# Editing a minibinder against a Rap1a immunity protein domain

The target was a Rap1a immunity protein domain-containing protein, or possibly one domain of it.

Target sequence: MKKLIIIFLALIATPYGHAGTLNWYRVNCIEDSSKVGICNAVVSSTISGIISGYAVADKKPFFCENRYFASEYLHTANRFKPYAKSLTENTYTIKQQKSILLSDFIVEYLKSDLPLEECSDK

Starting binder: SRTLLEVVRETRARIEESDDPKRVFRERLGLLAEAAEGLDPKRREAFDNLLKFIEQALREDPPRDVLLQFLGQLAAIA

Predicted starting complex, target first:
Amino acid sequence: MKKLIIIFLALIATPYGHAGTLNWYRVNCIEDSSKVGICNAVVSSTISGIISGYAVADKKPFFCENRYFASEYLHTANRFKPYAKSLTENTYTIKQQKSILLSDFIVEYLKSDLPLEECSDK
Amino acid sequence: SRTLLEVVRETRARIEESDDPKRVFRERLGLLAEAAEGLDPKRREAFDNLLKFIEQALREDPPRDVLLQFLGQLAAIA
């Protein structure tokens, strides 16, 4: 039992009030309209981090990264929020939302938004 | 000179203990950027892109848990 137990306990202690879960996004971004700027920044920074992870590893992402550049910030937010709203209201229980990492949820969004095979090569 | 990961870890600790975590984060942006100068070009570009979103968020008075998420994202670049 390594340092992972300590890291895991820290994540358990913070996920219920932490910006890292789907439940956080539902409460603060779907059910509350007063934090739009922060909500958009959390989503866009997470996607930027995913893109950066691929770039650092010298790997191509499974999605069209140029669709999510800073210049596309509002377009990304406008597409993501209805996707998350639908799933949080119609698919996942609140218990599930508390255990779903927002980053994992965003990866699933990226798979469904514009698949790589539909990217323009131009 | 300190690595980006070392500066991120120290910043995280200060954020967790502060009564004004946004101010602590802003005060440490220079240290983070200085540490990022040691990154290879691909990682430095990743840092610069991520920092743009973080700086946009800092205009909105982000709470502690959002700032901690940003630090996790920075650590993943290092």
């Amino acid at each position: 039992m390594k340092k992972l137990i300590i890291i895991f306990l820290a994540l358990i202690a913070t996920p219920y009030g932490h910006a890292g879960t789907l439940n956080w996004y539902r409460v603060n971004c779907i059910e509350d309209s007063s934090k739009v700027g922060i909500c958009n920044a959390v989503v866009s920074s997470t996607i930027s981090g995913i893109i950066s992870g691929y770039a650092v590893a010298d790997k191509k992402p499974f999605f069209c990264e140029n669709r999510y550049f800073a210049s596309e910030y509002l377009h990304t937010a406008n597409r993501f929020k209805p996707y998350a709203k639908s799933l949080t209201e119609n698919t996942y229980t609140i218990k599930q939302q508390k255990s779903i990492l927002l980053s994992d949820f965003i990866v699933e969004y990226l798979k469904s938004d514009l698949p790589l095979e539909e990217c323009s090569d131009k | 000179s300190r690595t980006l990961l070392e500066v991120v870890r120290e910043t995280r600790a200060r954020i967790e203990e502060s009564d004004d975590p946004k101010r602590v984060f802003r005060e440490r942006l220079g240290l983070l950027a200085e540490a990022a100068e040691g990154l290879d070009p691909k990682r430095r570009e990743a840092f610069d892109n991520l920092l743009k979103f973080i700086e946009q968020a800092l205009r909105e008075d982000p709470p502690r848990d959002v700032l901690l998420q940003f630090l996790g994202q920075l650590a993943a670049i290092a």

All structures and binding outcomes described here were computed, not measured.

## D65E/Q69M

The first candidate, D65E/Q69M, scored far above the starting binder and became the parent sequence. In helix 4, D65 had touched target H18 and A19 and hydrogen-bonded to W24, whereas E65 kept only A19. M69 also stayed against target A19, trading glutamine's hydrogen bond to T46 for packing against V42. Methionine plausibly suited this nonpolar patch, although neither edit was tested alone.

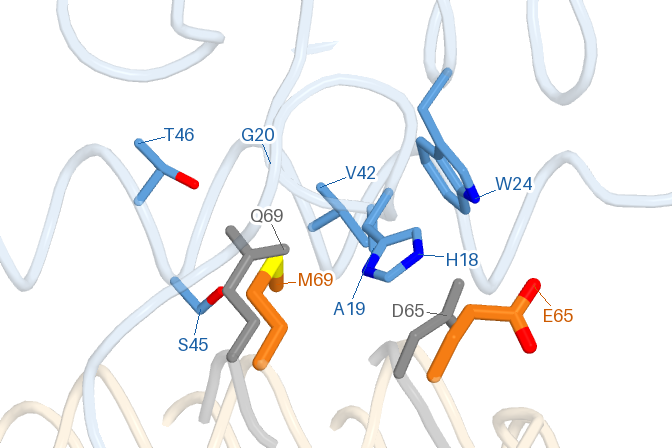
Q69M and D65E near target A19, W24, V42 and T46, with old side chains in gray, new ones in orange and target residues in blue. Throughout, dashed lines are the polar contacts of just the one model drawn; the text counts only contacts that most of the models share.

## T11A/F53H/M69F/Q73K

With T11A/F53H/M69F/Q73K, the design scored far below the parent sequence. Binder position 11 stayed off the interface, and position 69 added target G20. In helix 3, H53 hydrogen-bonded to target S44 but lost phenylalanine's packing against target S48, F69, A70 and Y73. In helix 4, K73 only grazed target S45 and T46, to which Q73 had hydrogen-bonded. Losing those bonds may have been costly, but the edits' effects could not be separated.

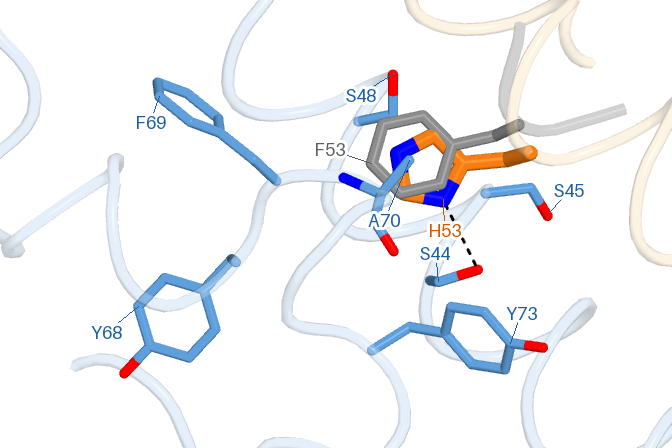
F53H beside target S44, S48, F69, A70 and Y73.

## R43D/E60A

R43D/E60A scored far below the parent sequence. R43, in helix 3, had rested against target V56, and the loop residue E60 against target G37 and I38. The new complex could not be modelled reliably, so it remained a guess that the shorter side chains failed to reach those partners.

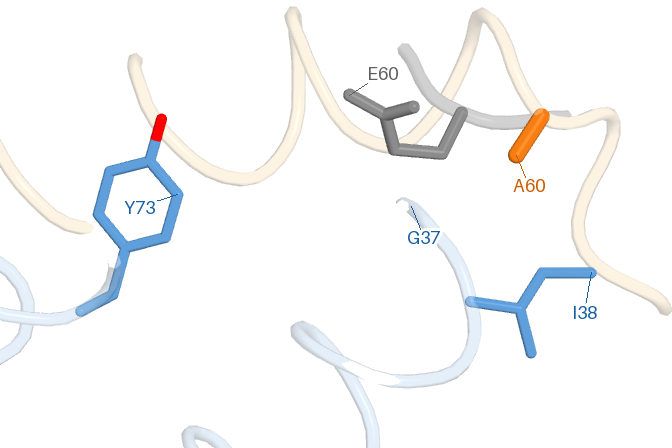
E60A with target G37, I38 and Y73.

## R9K/A46M

The candidate carrying R9K/A46M scored below the parent sequence. Position 9, in helix 1, had no lasting target contact, while M46, in helix 3, met target S52 just as alanine had. Elsewhere, binder K42 and R43 left target V56, and Q73 lost its hydrogen bond to target T46. The larger residue may have unsettled the fit, despite new hydrogen bonds from E60 to the target backbone.

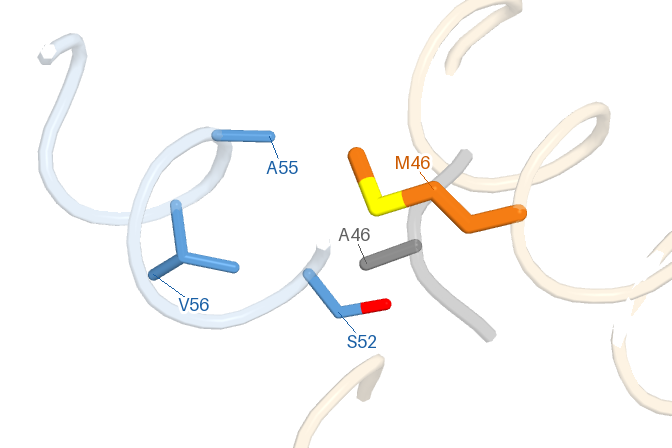
A46M near target S52, A55 and V56.

## Q56I/A57K

Together, Q56I/A57K scored far below the parent sequence. These helix 3 positions had only brushed target Y73 and A41, respectively. No dependable binding arrangement emerged after the edits. One possibility was that a long, charged lysine lacked room where alanine had sat.

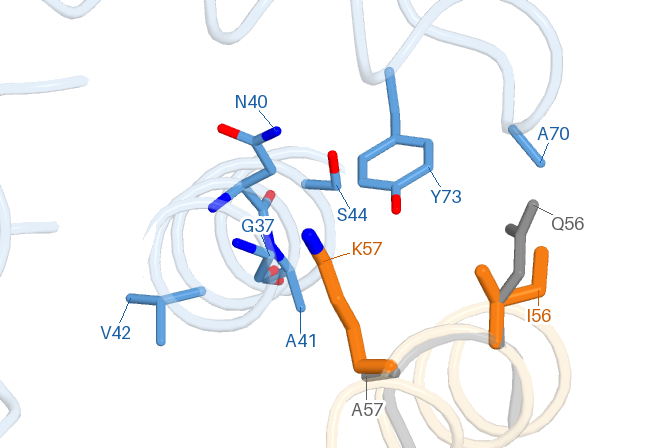
A57K and Q56I, overlaid on the earlier pose, near target A41 and Y73.

## E65P/Q73R

E65P/Q73R scored far below the parent sequence. E65 had touched target A19, and Q73 had hydrogen-bonded to target S45 and T46, but the candidate's placement was uncertain. Proline restricts the backbone, and arginine's side chain cannot accept hydrogen bonds as glutamine's can, so either might have disturbed the seating of helix 4.

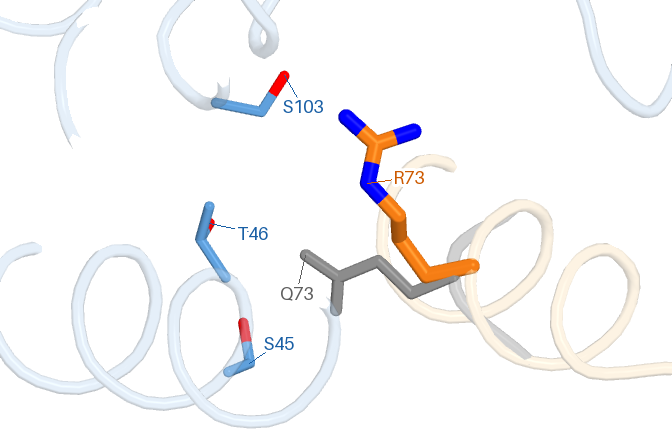
Q73R, superimposed on the earlier pose, with target S45, T46 and S103.

## F53H

On its own, F53H scored above the parent sequence and was carried forward. Phenylalanine had lain against target S44, S48, F69, A70 and Y73, while histidine retained S48 and Y73. A smaller, polar ring may have better suited this hydroxyl-rich surface, even with less packing. The result also suggested that the earlier loss with T11A/F53H/M69F/Q73K arose from the other edits or from their combination.

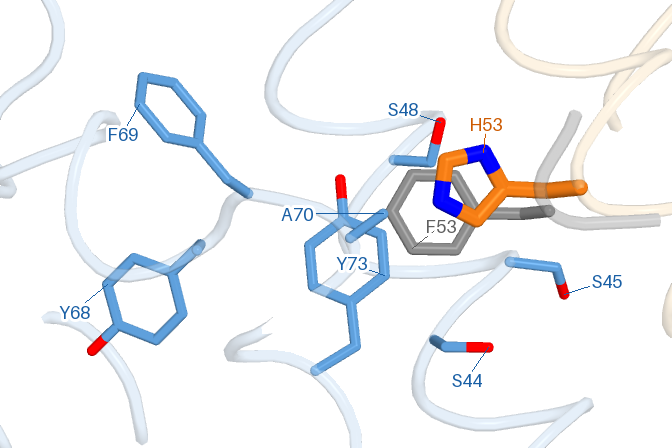
F53H among target S44, S48, F69, A70 and Y73.

## E60Q/E65D/M69W/Q73M

The combination E60Q/E65D/M69W/Q73M scored far below the parent sequence. Q60 preserved the loop's contacts, and D65 kept a hydrogen bond to target W24 that E65 also made in this parent. W69 gave up target V42 and hydrogen-bonded to T46, while M73 touched target S45 and T46 without glutamine's hydrogen bonds. The loss of nonpolar packing at 69 and of polar pairing at 73 were both plausible causes.

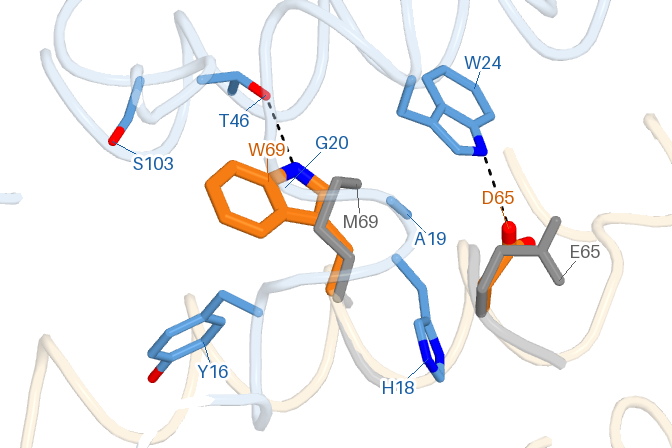
M69W and E65D with target A19, G20, W24 and T46.

## L50K/E60P/E65D/M69R

This candidate, L50K/E60P/E65D/M69R, scored far below the parent sequence. Previously, L50 in helix 3 had met target S45, E60 had met G37 and I38, and E65 and M69 had covered the target patch around A19, W24 and V42. The new contacts could not be established. Placing charges at two hydrophobic interface positions may have hurt, since burying a charge costs favorable interactions with water.

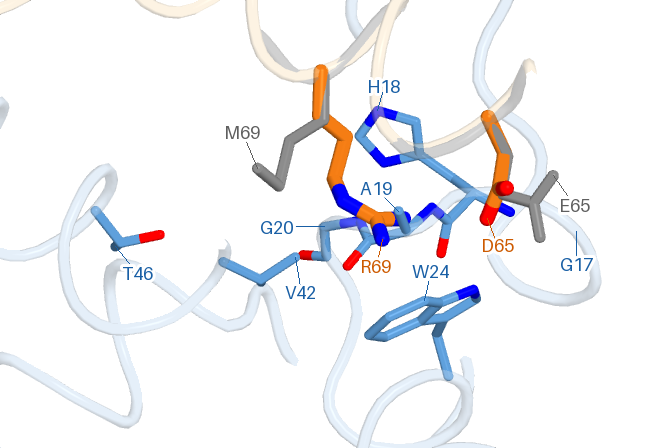
M69R and E65D, laid over the earlier pose, near target A19, W24 and V42.

## L50Y/A57F/E60Q/P63V

After L50Y/A57F/E60Q/P63V, the binder scored far below the parent sequence. L50 and A57 had faced the small target residues S45 and A41, while loop residues E60 and P63 had both touched target I38. The prediction gave no trustworthy complex. Aromatic rings might have crowded helix 3, or removing proline might have loosened the loop.

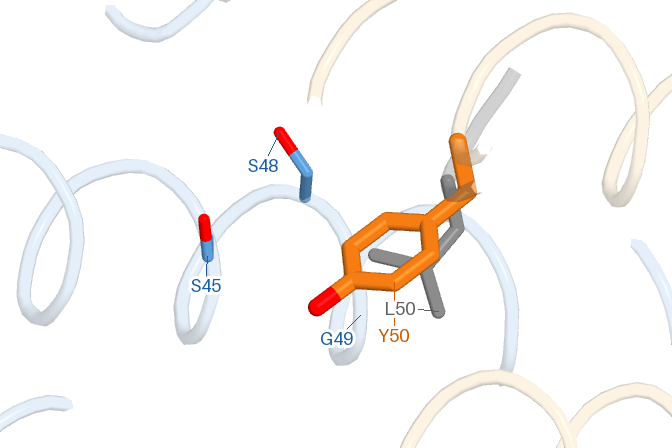
L50Y beside target S45, S48 and G49.

## L5Y/K42Q/E60R/A75L

L5Y/K42Q/E60R/A75L scored far below the parent sequence. Binder L5 and A75 had made no persistent target contact, but K42, in helix 3, had touched target A55 and formed a salt bridge with D58. Neutral glutamine could not supply that charge pair, and E60R reversed a charge beside target G37 and I38. With the candidate's orientation unresolved, both explanations stayed tentative.

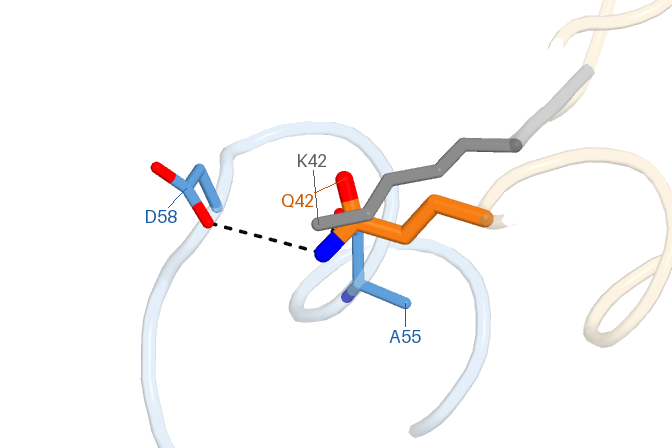
K42Q with target A55 and D58.

## E45Q/D48E/K52P/E55R

The set E45Q/D48E/K52P/E55R scored above the parent sequence and replaced it. None of these helix 3 positions consistently touched the target before or after. Elsewhere, binder V66 gained packing against target I38, H53 moved from target S48 and Y73 to S45, and A46 eased away from target S52. The contacts did not clearly explain the gain. An indirect effect was possible, since proline can bend a helix and the edits also reduced net negative charge.

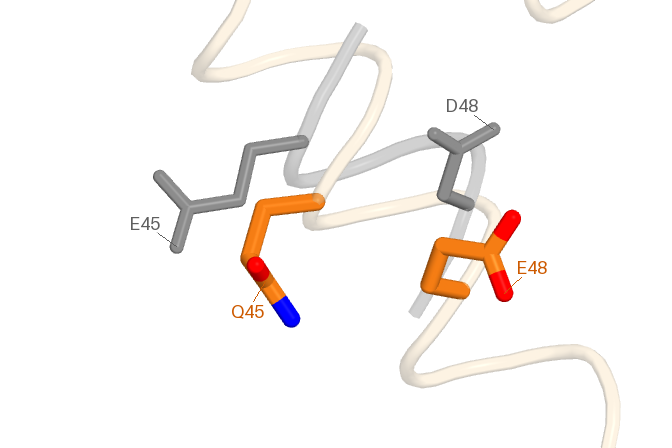
E45Q and D48E, with no target residue near enough to be drawn.

## L50V/Q56R/E60D/P62A

With L50V/Q56R/E60D/P62A, the candidate scored far below the parent sequence. V50 only skimmed target S45, where leucine had packed, and D60 kept target I38 but lost G37. Binder positions 56 and 62 remained marginal, while L68 gained target Y16. The shorter side chains at 50 and 60 may have lacked the necessary reach.

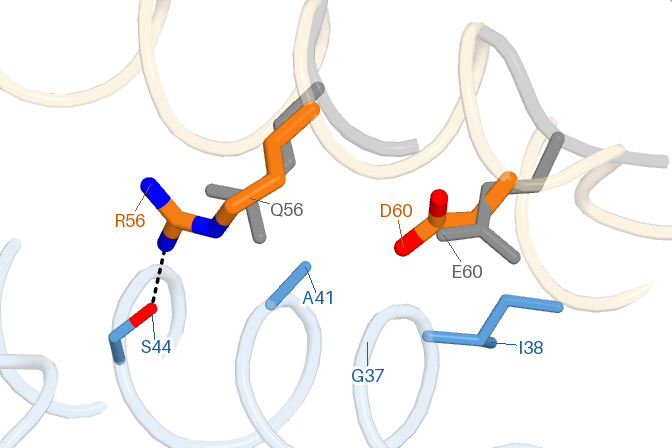
E60D and Q56R near target G37, I38 and A41.

## K42W/H53T

The pair K42W/H53T scored far below the parent sequence. The binder shifted, and W42 lay against target I51, S52, A55 and F69, without lysine's salt bridge to D58. H53 had touched target S44 and S45 and hydrogen-bonded to S44, whereas T53 met N40 and A41. Binder R43, E65 and V66 also lost packing. The new contacts apparently did not compensate for the disrupted ones.

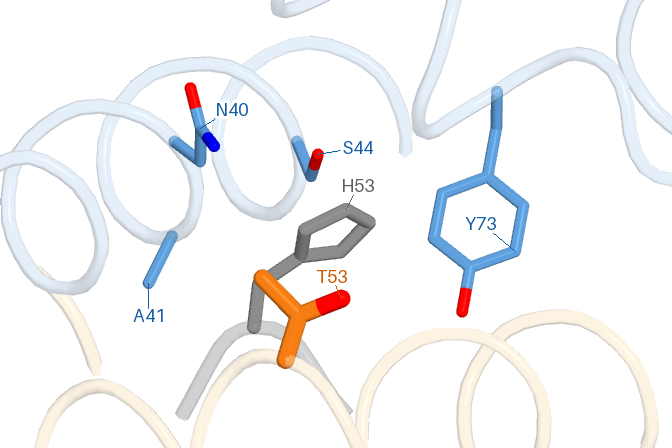
H53T with target N40, A41, S44 and Y73, the old binder overlaid on the new pose.

## V66W/L68F

V66W/L68F scored far below the parent sequence. In helix 4, V66 had nestled among target W24, I38 and V42, while L68 had scarcely reached target H18. The edited binder could not be placed with confidence. Tryptophan may simply have been too large for the space valine occupied.

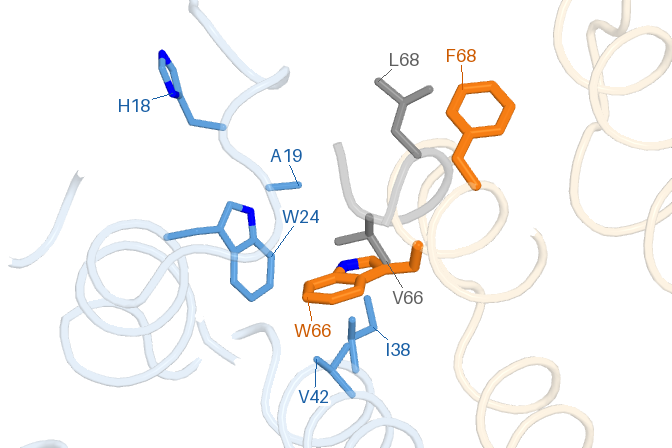
V66W and L68F near target H18, W24, I38 and V42.

## Q56R/V66Q

The candidate with Q56R/V66Q scored far below the parent sequence. Q56 had made only glancing contact with target G37, whereas V66 had occupied the hydrophobic patch of target W24, I38 and V42. A polar amide probably suited that patch poorly, although the new model was too uncertain to show this.

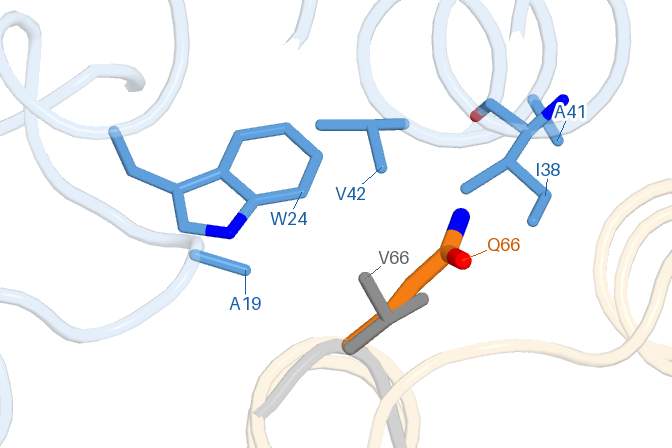
V66Q, superimposed on the earlier pose, with target W24, I38 and V42.

## A46V/L50F

A46V/L50F scored far below the parent sequence. V46 packed against target S52, which alanine had only brushed, and F50 added target G49 to leucine's contact with S45. These gains did not explain the outcome, though extra bulk against small target residues may have hindered a close fit of the helices.

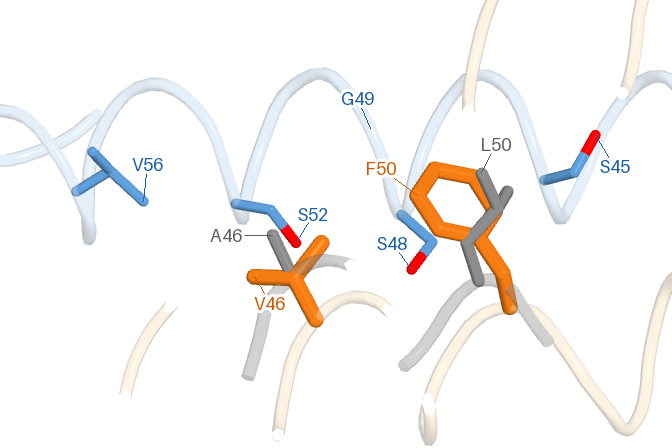
L50F and A46V beside target S45, G49 and S52.

## The final design and what the target wants

The best design carried E45Q/D48E/K52P/F53H/E55R/D65E/Q69M. It scored far above the starting binder, and its interface was predicted with confidence.

Final sequence: SRTLLEVVRETRARIEESDDPKRVFRERLGLLAEAAEGLDPKRRQAFENLLPHIRQALREDPPREVLLMFLGQLAAIA

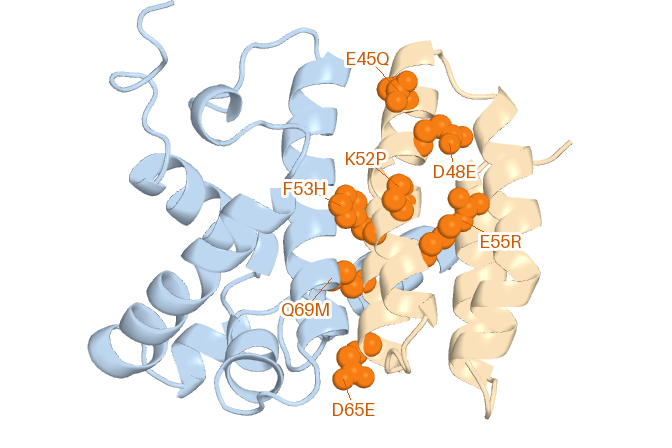
The whole final complex, with the target in pale blue, the binder in pale orange and side chains that differ from the start as orange spheres.

On binder helix 4, the predictions favored moderately sized hydrophobic residues: V66 against target W24, I38 and V42, and M69 against target A19 and V42. Polar residues flanked them, with E65 hydrogen-bonding to target W24 and Q73 to target S45, against which binder F70 also packed.

On helix 3, they favored a positive K42 opposite target D58, a long R43 against target V56, leucine at 50 against target S45, and histidine at 53 beside target S44 and S45. Histidine over phenylalanine was the only preference isolated by a single edit. In the loop, glutamate at 60 was favored against target G37 and I38. Edits away from the contact surface also improved predicted binding as a group.

The predictions disfavored candidates with bulky or polar residues at binder position 66, aromatic or charged residues at 69, or larger residues at 46 and 57, as well as those replacing K42, R43, L50, E60 or Q73. Each of those edits came with others, so these cautions remained inferences. Overall, matching side-chain size and polarity to the target appeared to matter more for predicted binding than adding contacts.